Nanobody mutations at an acidic surface of a Natrinema dehydrogenase

The target was a protein from the salt-loving archaeon Natrinema, described as a dehydrogenase, and the chain used here may be just one domain of it. The site was an acidic stretch of helix, the loop following it and the neighbouring strands.

Target sequence: MTIIARFEVIPVHDGSLSEDIAQAIDALDEFDISYKMTATDTVIEANDVDEVFEAIQAAHNAVEADRIITSVEVDDQGSDQHAEDRVKSVASVLGRDPEKNM

Starting nanobody: QVQLVESGGGLVQAGGSLRLSCGASGTDQIPSLLGWYRQASGKQRELVASIKLSGRTRYADSVKGRFTISRDNAKNTVYLQMNSLKPEDTAVYYCKARLLLDDWYSFYWGQGTQVTVSS

Predicted structure:
């Protein structure tokens, strides 16, 4: 099961952002994730969605600013398998064949 | 191919000491994070200690004052000095390194070394 996420931590101030971004990225190192920095955001690959959110929280908290805007997008593939299982479970209760629409 | 190899595990009496070593091969880079984790039978793997390239360390509360992590970047090796060992320290100890490969910062794990502390 693979979670793909992307996030961006944006400190709102007039100074240089490079030090703030470095502190945010440094906070990720201890979590059980893989990450890649892009020009605009950071991409995370992980096996545990809780680890993803904890890592992003640590990155947000590592930045010292009066106002911080953090955006997050999480794609959790486990939900896709769960959604398919839900359809099969409902069809069993209703006595209907969900594969009729496949 | 990156490979982490632990050594220094074994059987030791309570109150004794062990020194674990972990060497990294298959890469010239110096890891941004090196660490030791442990997993006791029937429990989840937990952090024991970690050390950043800056030299900053973290320790689990249960080992503070007894264990010391250090790194030798010239040898690409991390050490865990374990003093005043307790039966509760019995576990498989895993070495962990964070390395940059193909633009990704990912963890690499050793195979583990058993530490057994007898009463």
């Amino acid at each position: 099961m693979t979670i793909i996420a992307r996030f961006e931590v944006i400190p709102v101030h007039d100074g240089s952002l490079s030090e703030d971004i470095a502190q945010a990225i440094d906070a990720l190192d201890e979590f059980d994730i893989s990450y890649k920095m892009t020009a605009t955001d950071t991409v995370i690959e992980a096996n545990d969605v809780d680890e993803v959110f904890e890592a992003i929280q640590a990155a947000h908290n590592a930045v010292e600013a009066d106002r911080i805007i953090t955006s997050v997008e999480v794609d959790d593939q486990g939900s896709d398998q769960h959604a398919e299982d839900r359809v099969k479970s409902v069809a069993s209760v209703l006595g209907r064949d969900p594969e009729k629409n496949m | 191919q990156v490979q982490l190899v632990e050594s220094g595990g074994g059987l030791v009496q309570a109150g004794g000491s062990l020194r674990l070593s972990c060497g990294a091969s298959g890469t010239d880079q110096i890891p941004s994070l090196l660490g030791w984790y442990r997993q006791a039978s029937g429990k989840q793997r937990e952090l024991v200690a970690s050390i950043k390239l800056s030299g900053r360390t973290r320790y689990a509360d249960s080992v503070k004052g007894r264990f010391t992590i250090s790194r030798d970047n010239a040898k690409n090796t991390v050490y865990l000095q374990m003093n005043s060992l307790k039966p509760e320290d019995t576990a498989v100890y895993y070495c962990k390194a964070r390395l940059l490969l193909d633009d990704w910062y990912s963890f690499y794990w050793g195979q583990g070394t058993q530490v057994t502390v007898s009463s």

Nothing here was measured: every structure and every effect on binding was computed. Residues are numbered sequentially along each chain, not by an antibody scheme.

In the starting model, the binder's Ser32 and Leu33 in CDR1, with Lys52 and Arg58 in CDR2, faced the target helix bearing Asp26, Asp29 and Glu30. In CDR3, Arg98 reached target Asp29 and the backbone of the following loop, while Phe107 rested against target Asp32. Binder residues 103 to 106 ran along the target strand from Ser34 to Lys36. This design was the first running best, and each trial mutated the running best of the moment.

In trial 1, p.Leu33Phe with p.Trp104Val was predicted to reduce affinity greatly compared with the running best. Binder Leu33 had lain against target Asp29 and Glu30, and binder Trp104 had covered target Ser34, Tyr35, Lys36, Val43 and Glu45. The variant could not be placed reliably on the target. Valine probably could not fill the space left by the indole, although the two mutations were not separated.

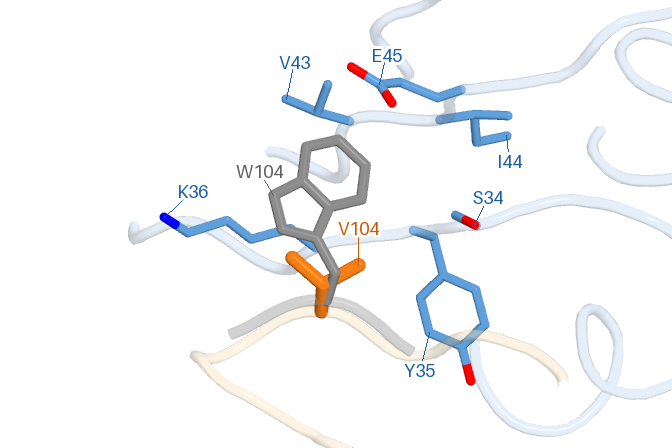
The binder's p.Trp104Val is shown near target Tyr35, Lys36 and Val43, with the old side chain gray, the new one orange and target residues blue. Here and below, any dashes link polar atoms that lie close in one sampled model; the text goes by what most predictions agree on, which may be fewer bonds.

Trial 2 paired p.Arg58His with p.Arg98Tyr: a much worse binder, by prediction. Binder Arg58 had formed a salt bridge with target Glu30. Binder Arg98 had formed another with target Asp29, while hydrogen bonding to the backbone of Asp29, Phe31 and Ile33. No dependable complex emerged, perhaps because both mutations withdrew positive charge from an acidic surface.

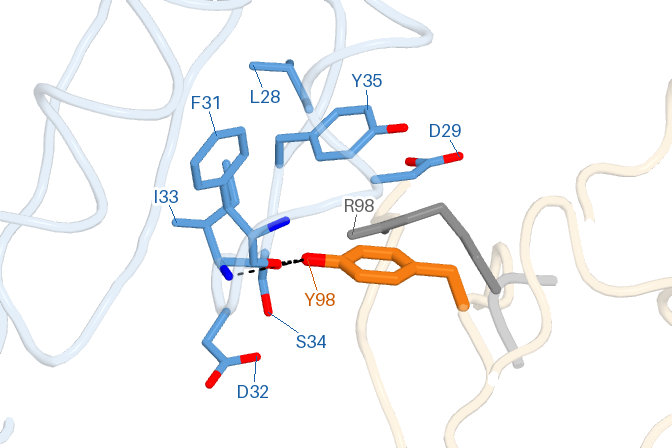
The mutation p.Arg98Tyr is shown with target Asp29, Phe31, Ile33 and Tyr35.

The computed verdict on p.Ser106Thr, in trial 3, was sharply reduced binding. Binder Ser106 had hydrogen bonded to target Ser34, and with threonine the binding arrangement became uncertain. Threonine keeps the hydroxyl but adds a methyl group on the beta carbon, so branching close to the backbone may have been the difficulty.

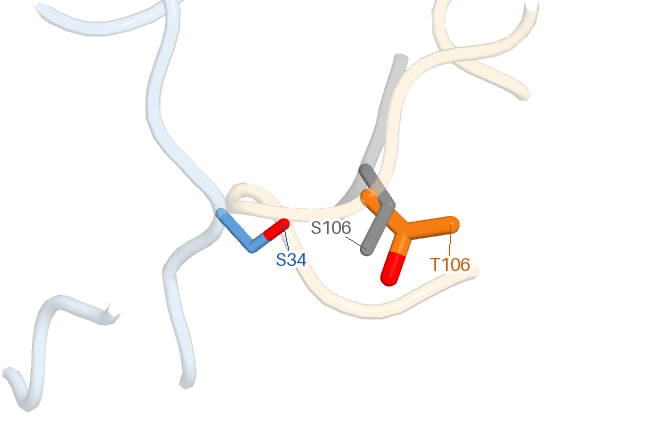
The p.Ser106Thr variant is laid onto the earlier pose beside target Ser34.

Had p.Arg58Lys and p.Arg98Tyr been adopted in trial 4, the target would have been held more weakly, according to the model. Binder Lys58 kept the salt bridge to target Glu30. Binder Tyr98 still touched target Asp29 and Tyr35 and bonded to the Ile33 backbone, but lacked arginine's salt bridge and other backbone bonds. New salt bridges from binder Lys52 to target Glu30 and binder Lys96 to target Asp32 apparently did not compensate.

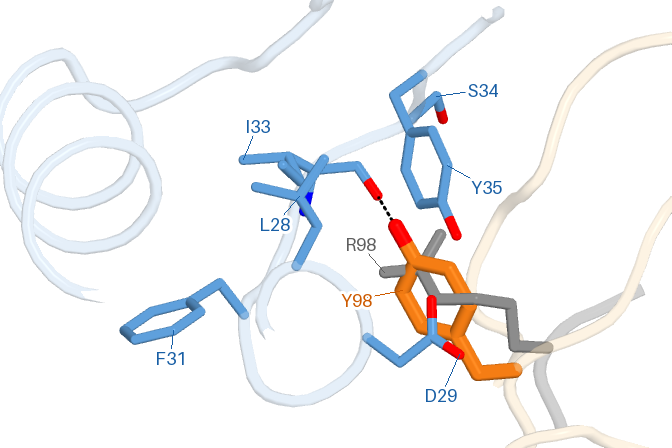
The mutation p.Arg98Tyr is drawn beside target Asp29, Ile33 and Tyr35.

In trial 5, p.Tyr105Arg was predicted to roughly preserve affinity, and the running best stayed unchanged. Both residues lay against target Tyr35 and made a backbone-to-backbone hydrogen bond with it. Such a bond needs no particular side chain, and arginine's long hydrocarbon stem plausibly stood in for the ring.

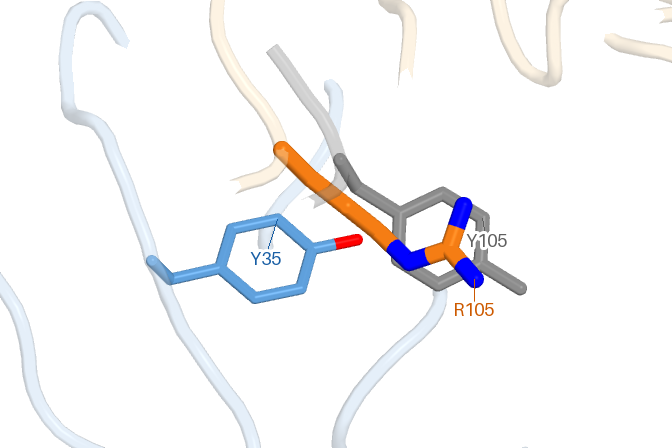
The mutation p.Tyr105Arg is shown against target Tyr35.

Trial 6 combined p.Arg58Tyr, p.Arg98His and p.Tyr105Ser: a far worse predicted binder. The arginines that had paired with target Glu30 and Asp29 were gone, as was the ring beside target Tyr35, and the model found no convincing placement. Lost charge and lost packing could both have contributed.

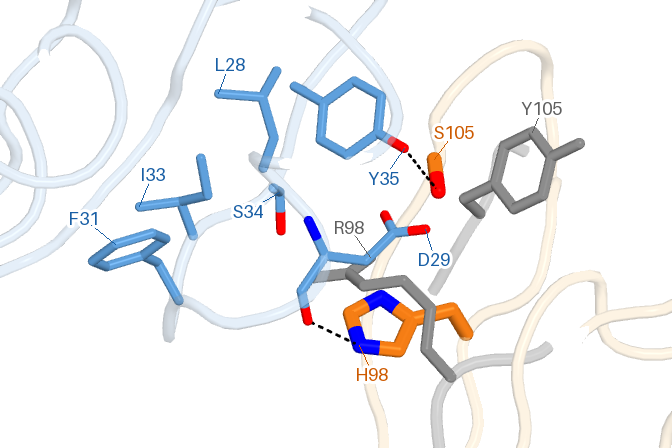
The mutations p.Arg98His and p.Tyr105Ser appear with target Asp29, Ile33 and Tyr35.

In trial 7, the verdict on p.Arg98Ser, p.Trp104Asp and p.Ser106Leu was greatly reduced binding in the model. The original residues had gripped target Asp29, covered the strand surface and bonded to target Ser34, respectively. Their replacements gave no trustworthy structure. An aspartate near target Glu45 might have been repelled, but no single mutation could be blamed.

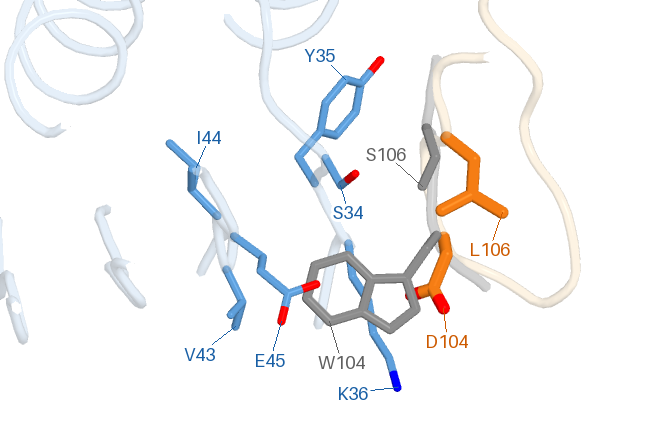
The mutations p.Trp104Asp and p.Ser106Leu are overlaid on the earlier pose near target Ser34, Lys36 and Glu45.

With p.Tyr105Phe and p.Phe107Tyr, in trial 8, the target was expected to be held more weakly. One mutation removed a hydroxyl from the ring beside target Tyr35, and the other added one to the ring beside target Asp32. The variant's position was uncertain, so contacts could not explain the cost of these conservative changes.

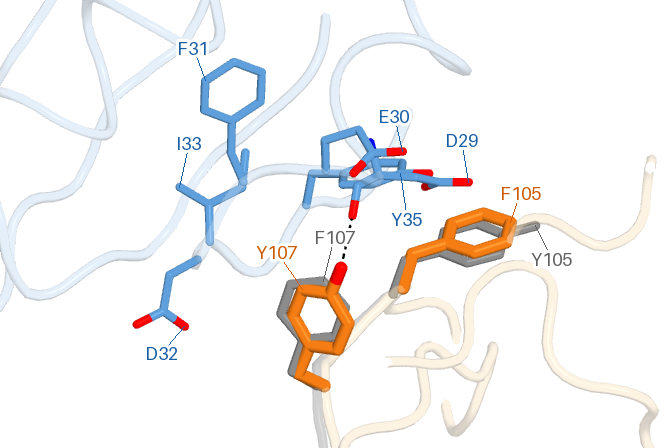
The mutations p.Phe107Tyr and p.Tyr105Phe are shown with target Asp32 and Tyr35.

In trial 9, p.Leu33Lys with p.Ser50Glu was predicted to lower affinity far below that of the running best. Binder Leu33 had contacted target Asp29 and Glu30, while binder Ser50 had only grazed Glu30. No reliable complex was obtained. Lysine might seem suited to these acids, but the accompanying glutamate may have been repelled by them, and leucine's packing may also have been missed.

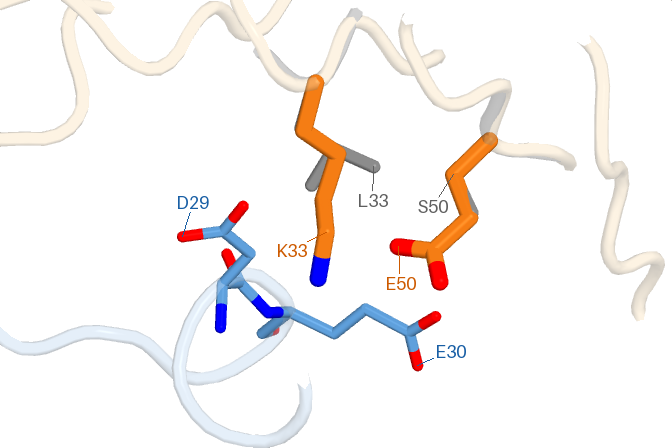
The mutations p.Leu33Lys and p.Ser50Glu are laid onto the earlier pose beside target Asp29 and Glu30.

Trial 10 tested p.Trp104Arg alone: a much worse binder in the prediction. Tryptophan's broad contact with the target strands gave way to an unsettled arrangement. Arginine is large and could in principle have paired with target Glu45, so the result suggested that this patch favored a wide, flat, largely nonpolar ring.

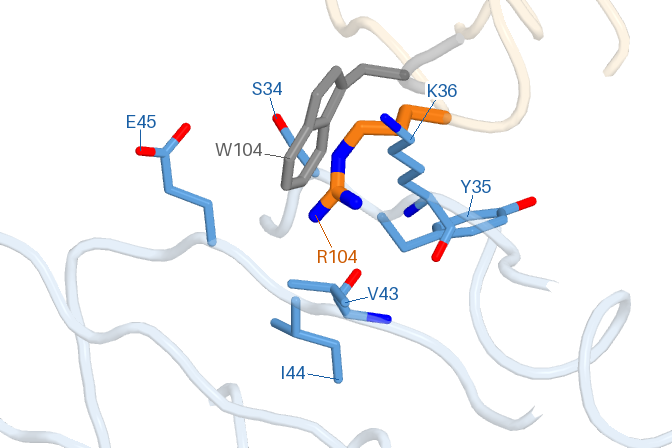
The p.Trp104Arg variant is overlaid on the earlier pose near target Lys36, Val43 and Glu45.

The predicted verdict on p.Tyr105Thr, in trial 11, was severely reduced binding. The backbone bond and side-chain contact with target Tyr35 could no longer be assigned, because the complex was poorly defined. Since arginine had been tolerated here, threonine perhaps offered too little hydrocarbon surface.

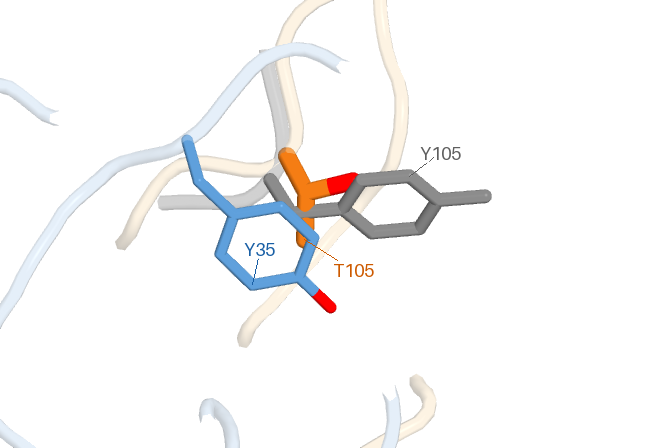
The mutation p.Tyr105Thr is drawn next to target Tyr35.

With p.Phe107Pro, in trial 12, the target was predicted to be held more tightly, and this variant became the running best. Phenylalanine had rested on target Asp32, whereas proline only brushed Asp32, Ile33 and Ser34. Binder Ser50 gained a hydrogen bond to target Glu30, binder Lys96 gained one to the target Asp29 backbone, and binder Arg58 lost its salt bridge. Proline may have stiffened CDR3, or its smaller size may have let the binder settle differently.

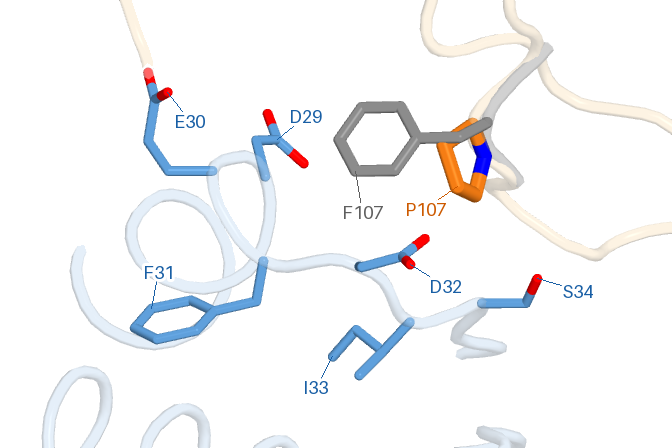
The mutation p.Phe107Pro is shown with target Asp32, Ile33 and Ser34.

In trial 13, p.Tyr105Ile was predicted to leave affinity near that of the new running best, and it was not kept. Isoleucine retained the backbone bond and packing with target Tyr35. Binder Tyr37, Lys52 and Arg56 gained polar contacts with the helix acids, while binder Leu33 and Arg98 lost packing with target Glu30 and Tyr35, respectively. Isoleucine branches as threonine does but is larger and nonpolar, which could explain the contrast with trial 11, though Pro107 was now present too.

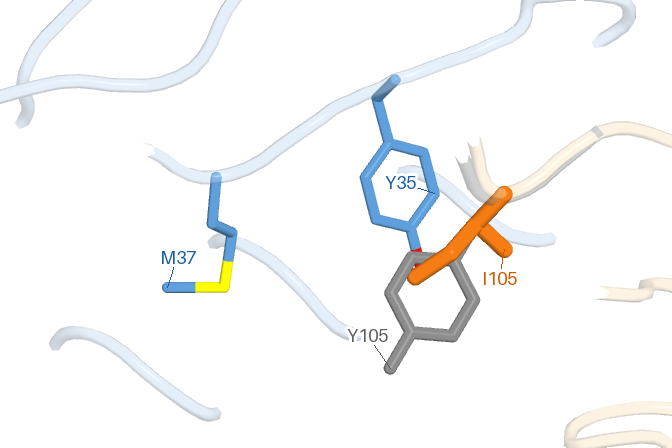
The mutation p.Tyr105Ile appears beside target Tyr35 and Met37.

Trial 14 made p.Arg58Lys: essentially no change in predicted binding, and no change of running best. Binder Arg58 now made only glancing contact with target Glu30, as did lysine, so exchanging these positive residues probably mattered little. A hydrogen bond from binder Tyr37 to target Glu30 appeared without evident benefit.

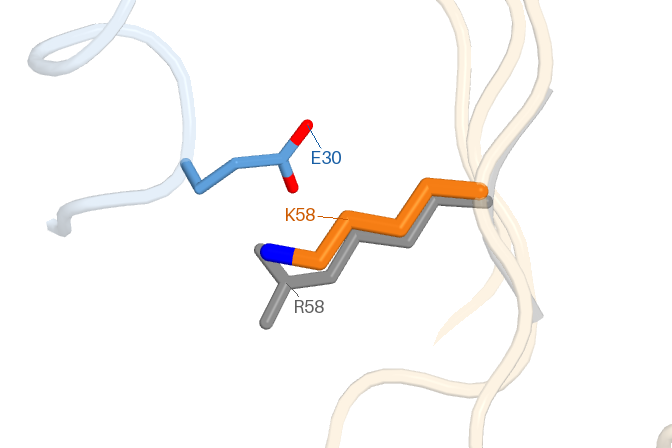
The mutation p.Arg58Lys is shown near target Glu30.

In trial 15, the modelled verdict on p.Arg98Tyr alone was reduced binding. Tyrosine kept contact with target Asp29 and Tyr35 and bonded to the backbone of Phe31 and Ile33. However, the salt bridge and backbone bond to Asp29 disappeared, as did the bond from binder Ser50 to target Glu30. Losing polar contact with Asp29 was a plausible cause, consistent with trial 4.

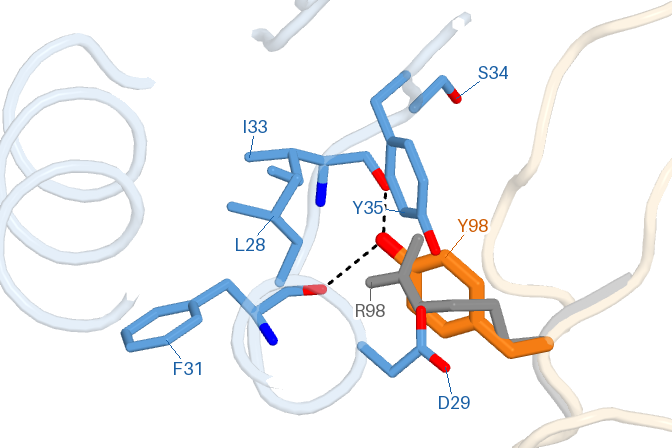
The mutation p.Arg98Tyr is shown near target Asp29, Phe31 and Ile33, with the old binder laid onto the new pose.

With p.Leu33Tyr and p.Arg98Ser, in trial 16, the target was expected to be held more tightly, and both were carried forward. Binder Tyr33 lay against target Asp29 and Glu30, as leucine had. Binder Ser98 gave up arginine's salt bridge and backbone bonds, but touched Asp29 and hydrogen bonded to it. Binder Lys52 and Arg56 gained salt bridges to target Asp29 and Asp26, respectively, and binder Leu47 met target Glu30, which lost its bond to binder Ser50. Arg98 was thus replaceable in this setting, perhaps because other residues supplied the charge, although neither mutation could be credited alone.

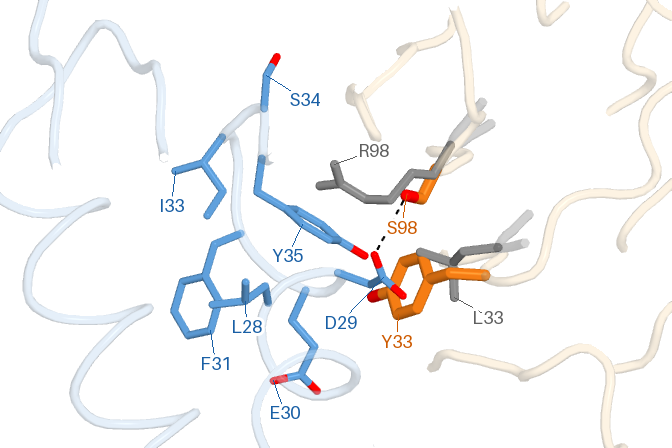
The mutations p.Arg98Ser and p.Leu33Tyr are drawn with target Asp29, Glu30 and Tyr35.

In trial 17, p.Leu101Glu, p.Tyr105Ile and p.Ser106Asn together were predicted to enhance affinity over the running best, and all were kept. Binder position 101 had no lasting target contact before or after. Binder Ile105 preserved the contacts with target Tyr35, and binder Asn106 the hydrogen bond to target Ser34. Binder Pro107 settled against Ser34, while binder Lys96 lost a bond to the target Glu30 backbone and binder Ser98 lost its packing against target Asp29. These shifts did not clearly explain the gain.

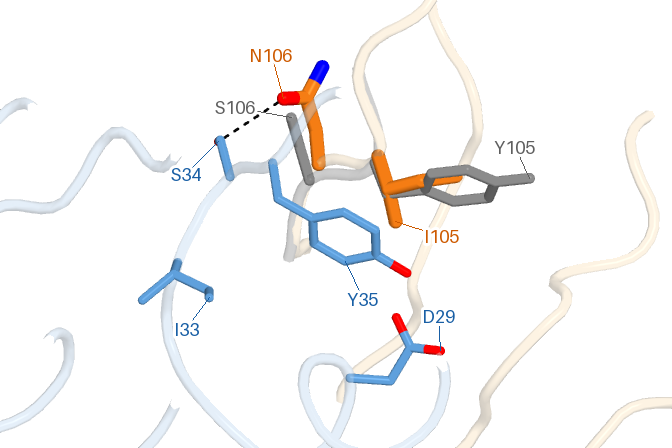
The mutations p.Tyr105Ile and p.Ser106Asn are shown with target Ser34 and Tyr35.

That variant was the overall best, predicted to bind far better than the start and with a confidently modelled interface. It carried p.Leu33Tyr, p.Arg98Ser, p.Leu101Glu, p.Tyr105Ile, p.Ser106Asn and p.Phe107Pro.

Final nanobody: QVQLVESGGGLVQAGGSLRLSCGASGTDQIPSYLGWYRQASGKQRELVASIKLSGRTRYADSVKGRFTISRDNAKNTVYLQMNSLKPEDTAVYYCKASLLEDDWINPYWGQGTQVTVSS

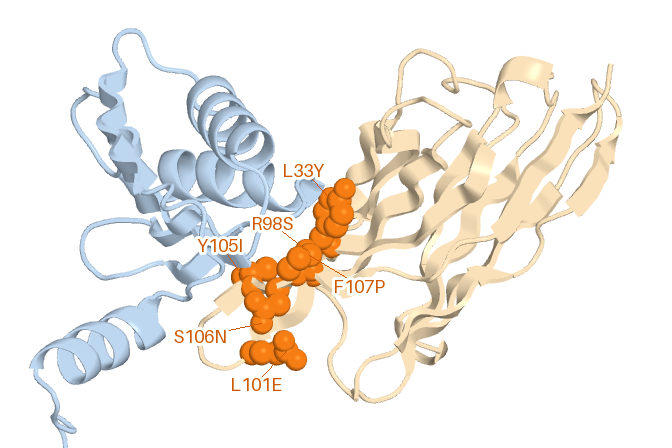
The whole final complex is shown with the target pale blue, the binder pale orange and side chains that differ from the start as orange spheres.

Along the target strands, the predictions favored keeping binder Trp104 across Ser34, Tyr35, Lys36, Val43 and Glu45. They favored a backbone bond from binder position 105 to target Tyr35, supported by a side chain with substantial hydrocarbon surface, such as tyrosine, arginine or isoleucine. Binder position 106 suited serine or asparagine as a partner for target Ser34, and position 107 suited proline.

At the acidic helix and loop, the predictions favored positive charges and hydrogen-bond donors. In the final model, binder Arg58 and Arg45 paired with target Glu30 and Asp32, while binder Tyr37, Lys52 and Lys96 bonded to the target backbone. Binder Tyr33 and Ser98, favored as a pair, met target Asp29, and framework Leu47 and Trp109 lay against target Glu30 and Asp32. The clearest things to avoid in the binder were arginine at 104, threonine at 105 or 106, and tyrosine at 98. Acidic residues facing the target's acids were also suspect, though they were tried only in combinations.